The target is Regulatory protein MunI from Candidatus Roizmanbacteria.

Target sequence: MKYKHTYGRLGKEISRIRKAKDISQDNLAVNCNIDRSYLSEIEEGKANPSLKILCNIADGLNIQISQLFINI

Starting nanobody, numbered sequentially along the chain: QVQLQESGGGLVQAGGSLRLSCAASGTSLSINIMGWYRQAPGKERELVAGINTFGTTAYADSVKGRFTISRDNAKNTVYLQMNSLKPEDTAVYYCAVKVGPGILTESTADYWGQGTQVTVSS

Here is the predicted structure of the unmutated complex.
């Protein structure tokens, strides 16, 4: 599936930024009101997150959403 | 109108336990993100534990394994069970809620309780 590669890069960037800011998956999931296992699937590129979820993730990481797409 | 009422604070010896309660009115806690924060004298307020609408929980590293957040939707109440308490846990503990869309942070929380004092003596 063509979009699977894009979701993989998106998930990797989310994980990279989250870890760089020393934010646990649990903390990000709670603060953004996301199921923890779904956040794990997003970071592994196994999910198709909505724009709303990505906006909440960007807010929870205190970044602009465009930063998630720098390497895509 | 949303109101949050903390209870259960007090003086306890190191190694002891306390259970804090945060009872809410004017909103259902089952559809909101909740957090427990604390503020020690001369320090900034810090997140201790949070719970979201999916039941996912998170904890500050300093309290992991010792503190447990839980929710009783029937009583519209969130709890913080604090075990193996240390003097450094001494602080005023606040509950906070995020109502409606958005994320929960200290600056985005919509309502705060008045706080309950926890003092841990050695």
């Amino acid at each position: 599936m063509k979009y699977k590669h894009t979701y993989g890069r998106l998930g990797k960037e989310i994980s990279r930024i989250r870890k760089a800011k020393d934010i646990s998956q649990d903390n990000l999931a709670v603060n953004c009101n996301i199921d923890r296992s779904y956040l794990s699937e997003i970071e592994e590129g196994k999910a198709n997150p909505s724009l709303k979820i990505l906006c909440n993730i960007a807010d929870g990481l205190n970044i602009q959403i465009s930063q998630l797409f720098i390497n895509i | 109108q949303v109101q949050l009422q903390e209870s259960g604070g007090g003086l306890v010896q190191a190694g002891g336990s306390l259970r804090l309660s945060c009872a809410a009115s004017g909103t259902s806690l089952s559809i909101n993100i909740m957090g427990w924060y604390r503020q020690a004298p001369g320090k900034e307020r810090e997140l201790v534990a949070g719970i979201n609408t999916f039941g996912t929980t998170a904890y500050a590293d300093s309290v992991k394994g010792r503190f447990t957040i839980s929710r009783d939707n029937a009583k519209n109440t969130v709890y913080l069970q604090m075990n193996s308490l240390k003097p450094e846990d001494t602080a005023v503990y606040y509950c906070a809620v995020k109502v409606g869309p958005g994320i929960l942070t200290e600056s985005t929380a919509d309502y705060w309780g008045q706080g309950t004092q926890v003092t841990v003596s050695s």

All structures and binding effects here are computed, and it would take experiments to confirm them.

The first mutant puts Ile103→Gln into CDR3 and ranks far worse than the starting nanobody, our initial reference. Ile103 lies against the target's Asn31, Cys32, Asn56, Asp59 and Gly60, whereas the mutant cannot be reliably placed on the target. A flexible, polar glutamine may be a poor replacement for that hydrophobic packing.

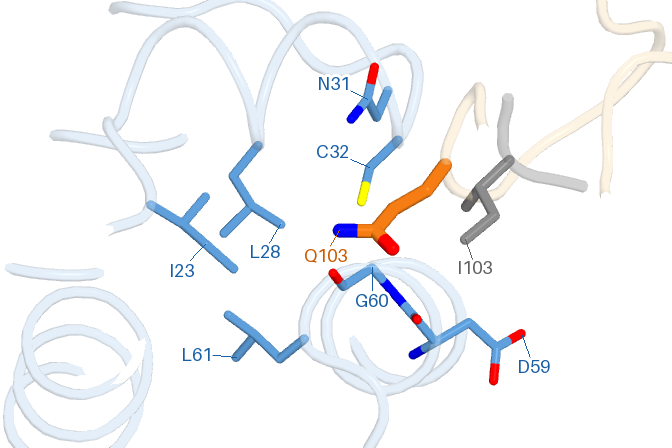
Ile103→Gln laid onto the reference pose near target Asn31, Cys32, Asp59 and Gly60, with the old side chain gray, the new one orange and target residues blue. Only one of the repeated predictions is pictured each time, with dashes for its possible hydrogen bonds; only those that persist from model to model count as bonds in the text.

With Phe54→Ile in CDR2, predicted affinity is lower. The ring covers target loop residues Asn33, Ile34 and Asp35, while the smaller isoleucine reaches only Ile34. Nearby, binder Thr56 moves its hydrogen bond from the backbone of target Arg36 to that of Ile34. Reduced coverage of the loop probably contributes.

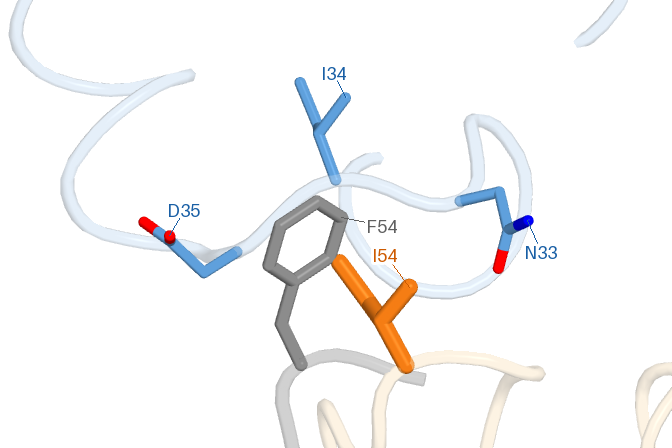
Phe54→Ile beside target Asn33, Ile34 and Asp35.

Thr57→Ala, also in CDR2, ranks worse. Either side chain only grazes target Asp26 and Val30, so the contacts do not explain the drop.

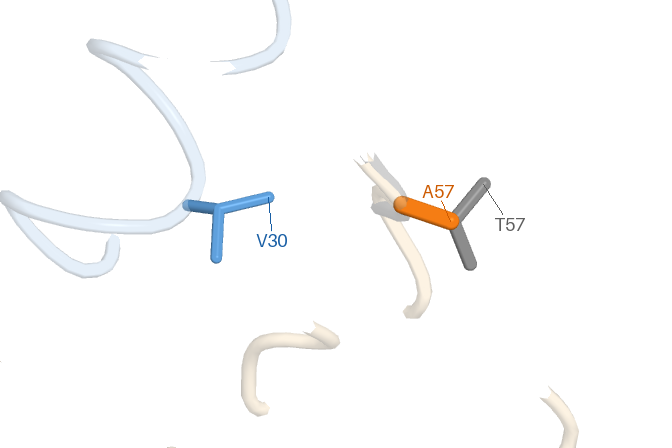
Thr57→Ala near target Val30.

Combining Asn52→Gly, Thr57→Ser and Tyr59→Gly in CDR2 gives much lower predicted affinity, and no dependable model of the complex. Binder Asn52 normally hydrogen-bonds to the target backbone at Ala29 and Ile34, while Thr57 and Tyr59 are peripheral. Losing that amide could matter, and the glycines could loosen the fold, but the effects cannot be separated.

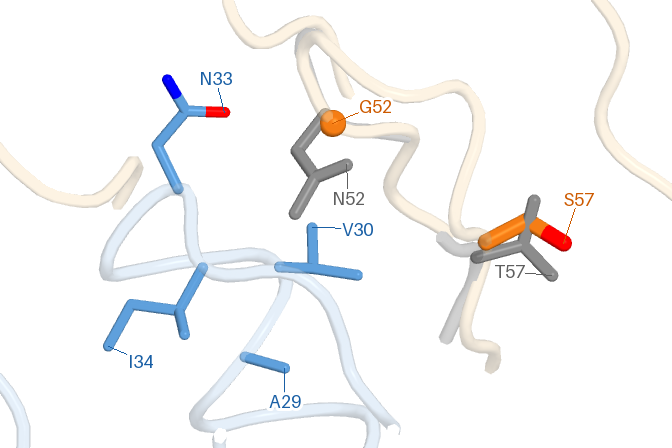
Asn52→Gly and Thr57→Ser laid onto the reference pose, with target Ala29, Val30, Asn33 and Ile34.

Asn32→Val in CDR1 ranks better, and this mutant becomes the reference. Neither residue keeps a steady contact with the target, so the benefit may be indirect, perhaps through the shape of the loop.

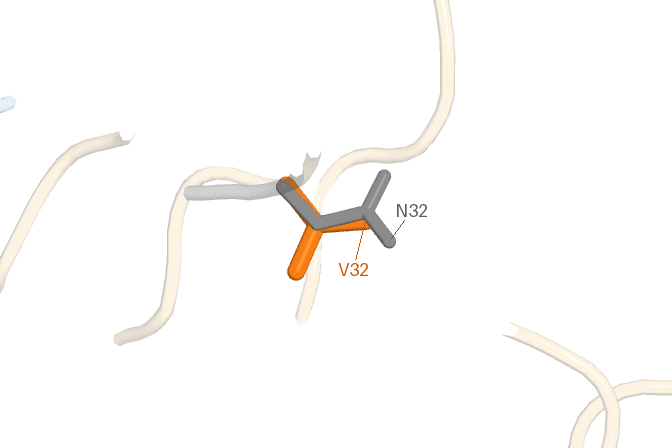
Asn32→Val, with no target residue close enough to draw.

On the Val32 background, Ile103→Gln gives far lower predicted affinity. Glutamine keeps contact with target Asn31 and hydrogen-bonds to the backbone of Asp59, but gives up the isoleucine's packing against Cys32 and Asn56. The main-chain hydrogen bond between binder Leu104 and target Asn31 also disappears, as does binder Ile33's contact with target Val30. The new bond apparently cannot repay these losses.

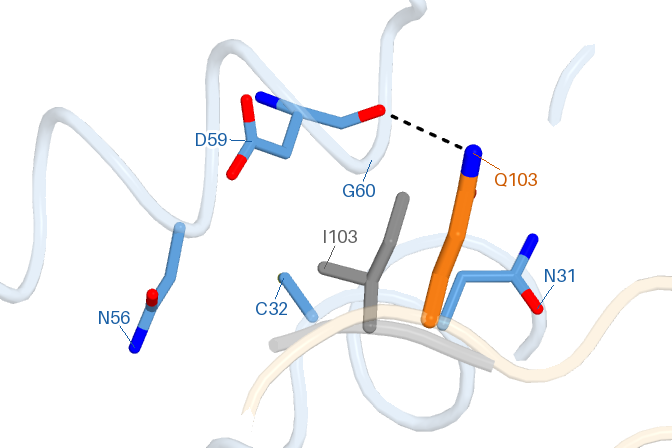
Ile103→Gln among target Asn31, Cys32, Asn56, Asp59 and Gly60.

Phe54→Ile, applied to the same reference, ranks worse. Coverage of target Asn33, Ile34 and Asp35 again shrinks to Ile34, and binder Thr56 again leaves target Arg36. In this setting the broad ring seems the better fit.

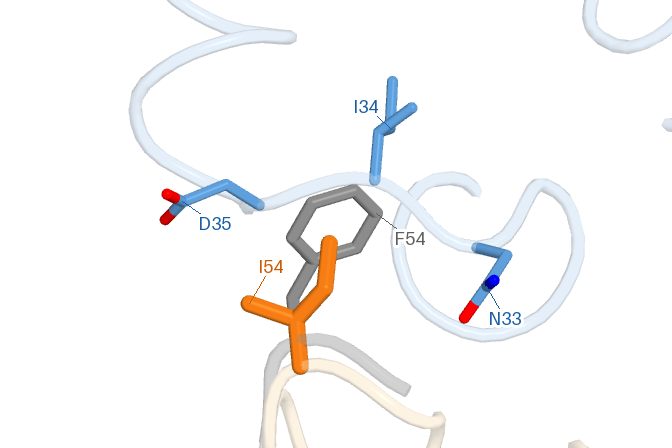
Phe54→Ile against target Asn33, Ile34 and Asp35.

Ser28→Asp in CDR1 leaves predicted affinity about the same and is not kept. Neither side chain consistently reaches the target, so the added negative charge has no evident partner there.

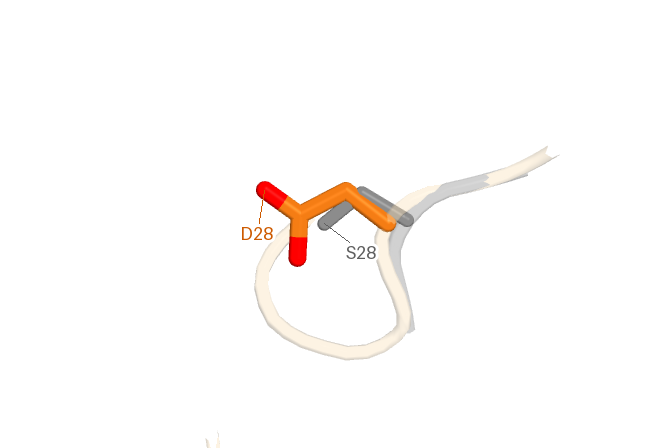
Ser28→Asp, with no target residue within drawing range.

The next mutant carries Ile33→Leu in CDR1, Gly50→Asn in CDR2 and Gly102→Asn in CDR3, and it ranks far worse. Binder Ile33 rests on target Val30 and Asn33, whereas leucine merely brushes Val30 and Asn31. Neither new asparagine makes a substantial contact. Although binder Leu104 gains packing with target Asn31, binder Thr53, Ala58 and Ile103 each lose some. This suggests a generally disturbed fit, with no single substitution identifiable as the cause.

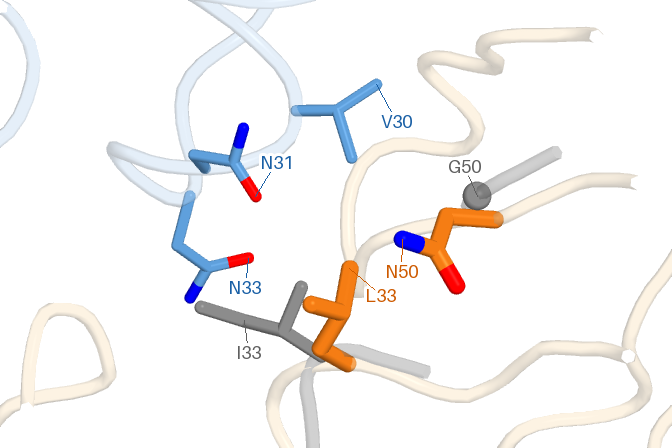
Ile33→Leu and Gly50→Asn near target Val30, Asn31 and Asn33.

With Leu29→Ser in CDR1, Phe54→Ile and Ile103→Gln together, predicted affinity is higher, and all three pass into the reference. Binder position 29 has no lasting target contact before or after, and Ile54 again reaches only target Ile34. Gln103, however, now trades the isoleucine's packing for a hydrogen bond to the backbone of target Gly60. Elsewhere, binder Val32 meets target Asn33, binder Ile33 shifts from target Asn33 to Asn31, and binder Asn52 gains a hydrogen bond to the backbone of target Val30.

Two of these substitutions were unfavorable alone, so their effects depend on context. The combination may let the nanobody settle differently, but Ser29 is never tested by itself and cannot take the credit.

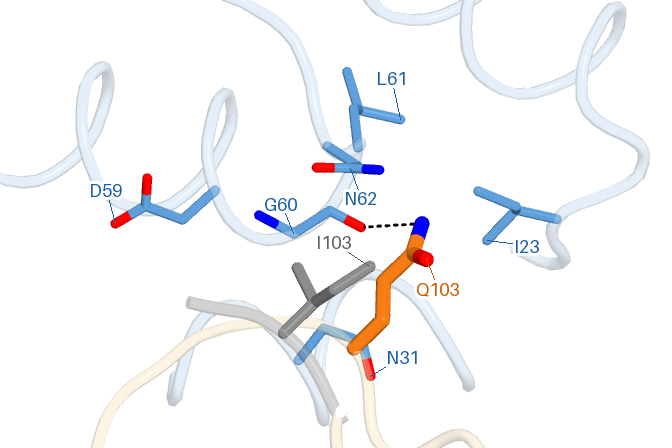
Ile103→Gln with the old binder laid onto the new pose, near target Asn31, Asp59, Gly60 and Asn62.

Ser28→Asp on this new background ranks about level with the reference, and serine stays. The position still makes no regular contact with the target.

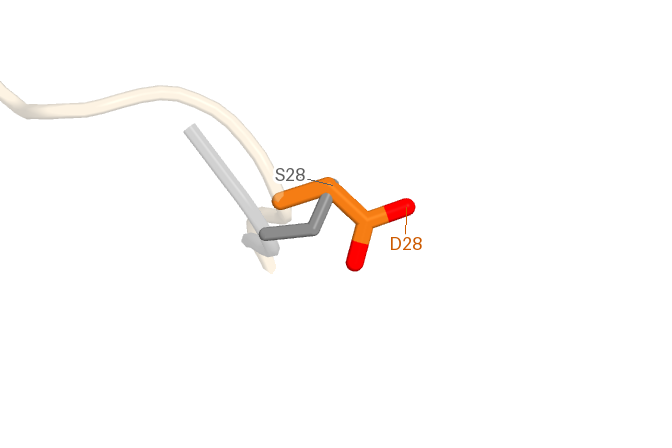
Ser28→Asp, with no target residue near enough to show.

Pro101→Thr in CDR3 ranks better and is carried forward. Proline simply leans on target Asn56. Threonine keeps that contact, adds target Cys32, and hydrogen-bonds to Asn56 and Asp59 on the target helix. It offers a hydroxyl and a backbone NH, both absent in proline, which plausibly suits this polar patch.

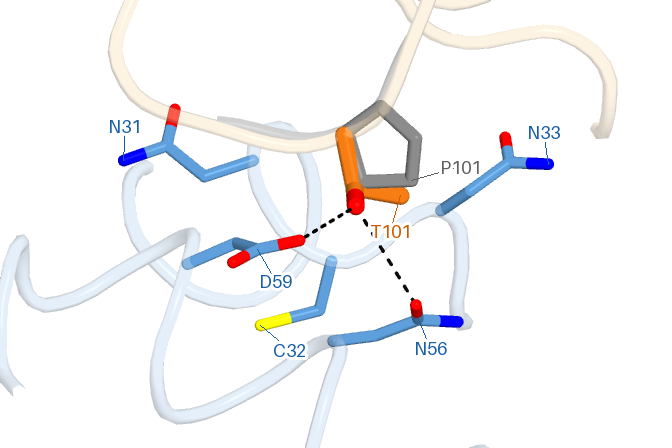
Pro101→Thr facing target Cys32, Asn56 and Asp59.

Predicted affinity is essentially unchanged by Ile54→Leu, so the reference keeps isoleucine. Ile54 by now touches both target Ile34 and Asp35. Leucine holds only Ile34, while binder Thr53 gains packing against target Asn33, and these small changes may cancel.

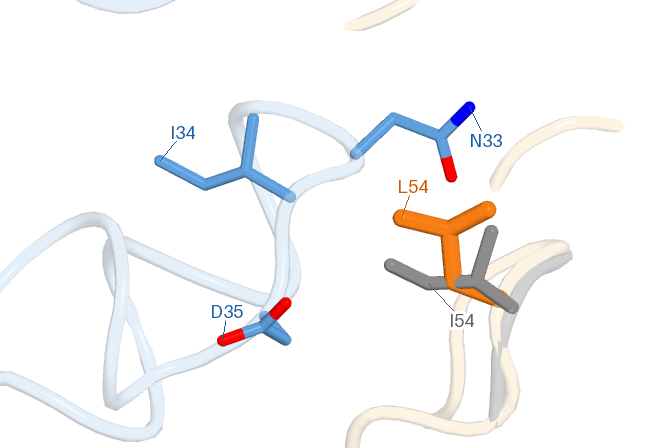
Ile54→Leu alongside target Asn33, Ile34 and Asp35.

For Thr101→Tyr, predicted affinity is much lower. The ring contacts target Cys32, Asn33 and Asn56, but the hydrogen bonds to Asn56 and Asp59 are gone, and binder Gln103 loses its bond to target Gly60. Tyrosine probably holds its hydroxyl too far out to stand in for threonine, and the added packing does not appear to compensate.

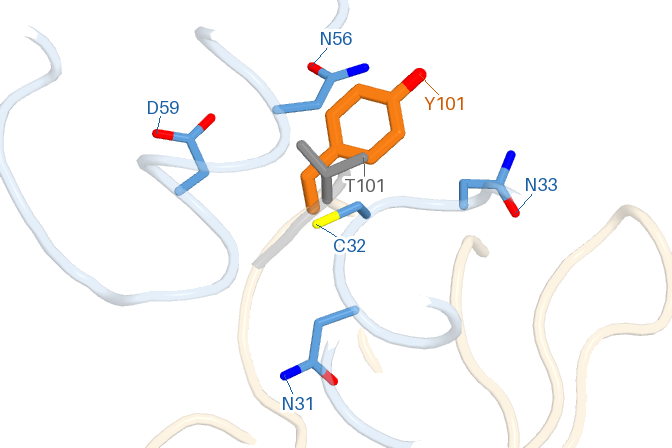
Thr101→Tyr with target Cys32, Asn33, Asn56 and Asp59.

A CDR2 mutant with Asn52→Ile, Thr53→Leu and Thr57→Ile ranks far worse and yields no trustworthy placement on the target. In the reference, binder Asn52 hydrogen-bonds to the backbone of target Ala29, Val30 and Ile34, and binder Thr53 to target Asn33, while Thr57 is marginal. Hydrocarbon side chains cannot form such bonds, a likely reason for the result, though the individual contributions are unknown.

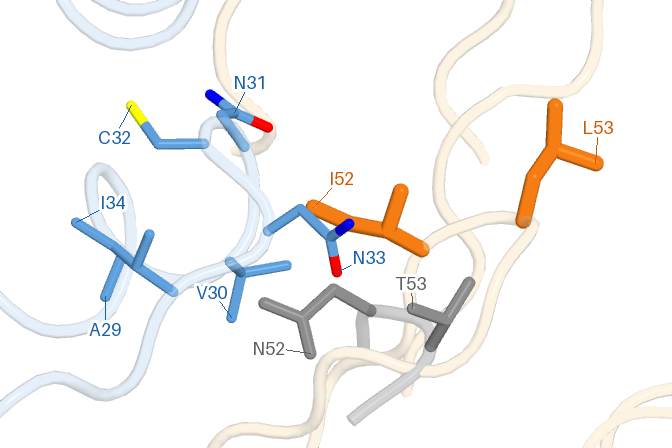
Asn52→Ile and Thr53→Leu laid onto the reference pose, near target Ala29, Val30, Asn33 and Ile34.

Thr56→Asn in CDR2 sends predicted affinity far lower. Threonine fits against target Ala29, Val30 and Asp35 and hydrogen-bonds to the backbone of Ile34. Asparagine only skims this surface, and binder Asn52 loses its bond to target Val30. Polarity alone seems insufficient here, with the site favoring threonine's compact pairing of methyl and hydroxyl.

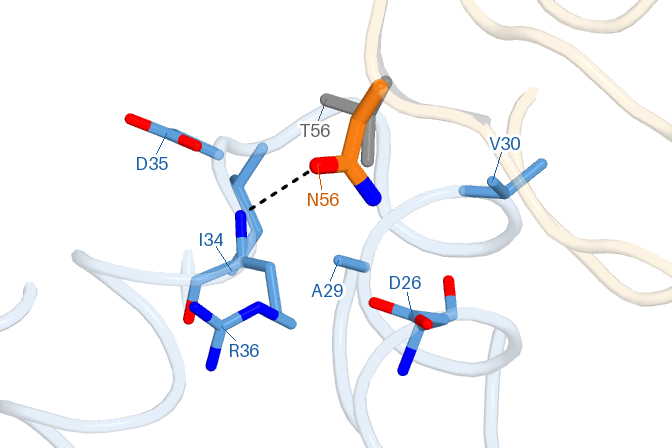
Thr56→Asn next to target Ala29, Val30, Ile34, Asp35 and Arg36.

The best design overall carries Leu29→Ser, Asn32→Val, Phe54→Ile, Pro101→Thr and Ile103→Gln. It ranks far better than the starting nanobody, and its interface is predicted with confidence.

Final sequence: QVQLQESGGGLVQAGGSLRLSCAASGTSSSIVIMGWYRQAPGKERELVAGINTIGTTAYADSVKGRFTISRDNAKNTVYLQMNSLKPEDTAVYYCAVKVGTGQLTESTADYWGQGTQVTVSS

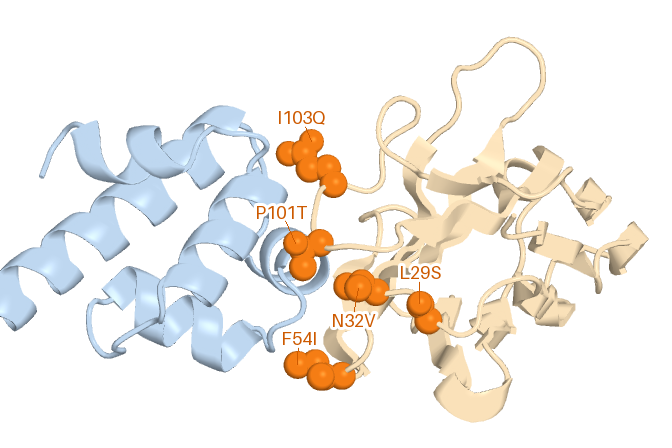
The whole final complex, with the target pale blue, the binder pale orange and side chains that differ from the start as orange spheres.

The predictions favor a binder whose CDR2 hydrogen-bonds to the target's helix end and loop from Ala29 to Asp35. That means compact polar side chains: Asn52 and Thr56 for the exposed target backbone, and Thr53 for target Asn33. The evidence is most direct for Thr56, since the other two change only in combinations. Binder position 54 supplies hydrophobic contact with target Ile34, where isoleucine and leucine do about equally well in the final background. In CDR1, Val32 and Ile33 add nonpolar contact with target Val30, Asn31 and Asn33.

In CDR3, the predictions favor a small hydrogen-bonding residue, Thr101, facing target Asn56 and Asp59. Binder position 103 prefers isoleucine in the early backgrounds, and glutamine bonded to target Gly60 is favored only as part of the combination with Ser29 and Ile54. The models argue against stripping CDR2 of its polar side chains, trimming binder Thr57 to alanine, placing a bulky ring at 101, or combining Leu33 with asparagines at 50 and 102. They also caution against assuming that a substitution will behave in combination as it does alone.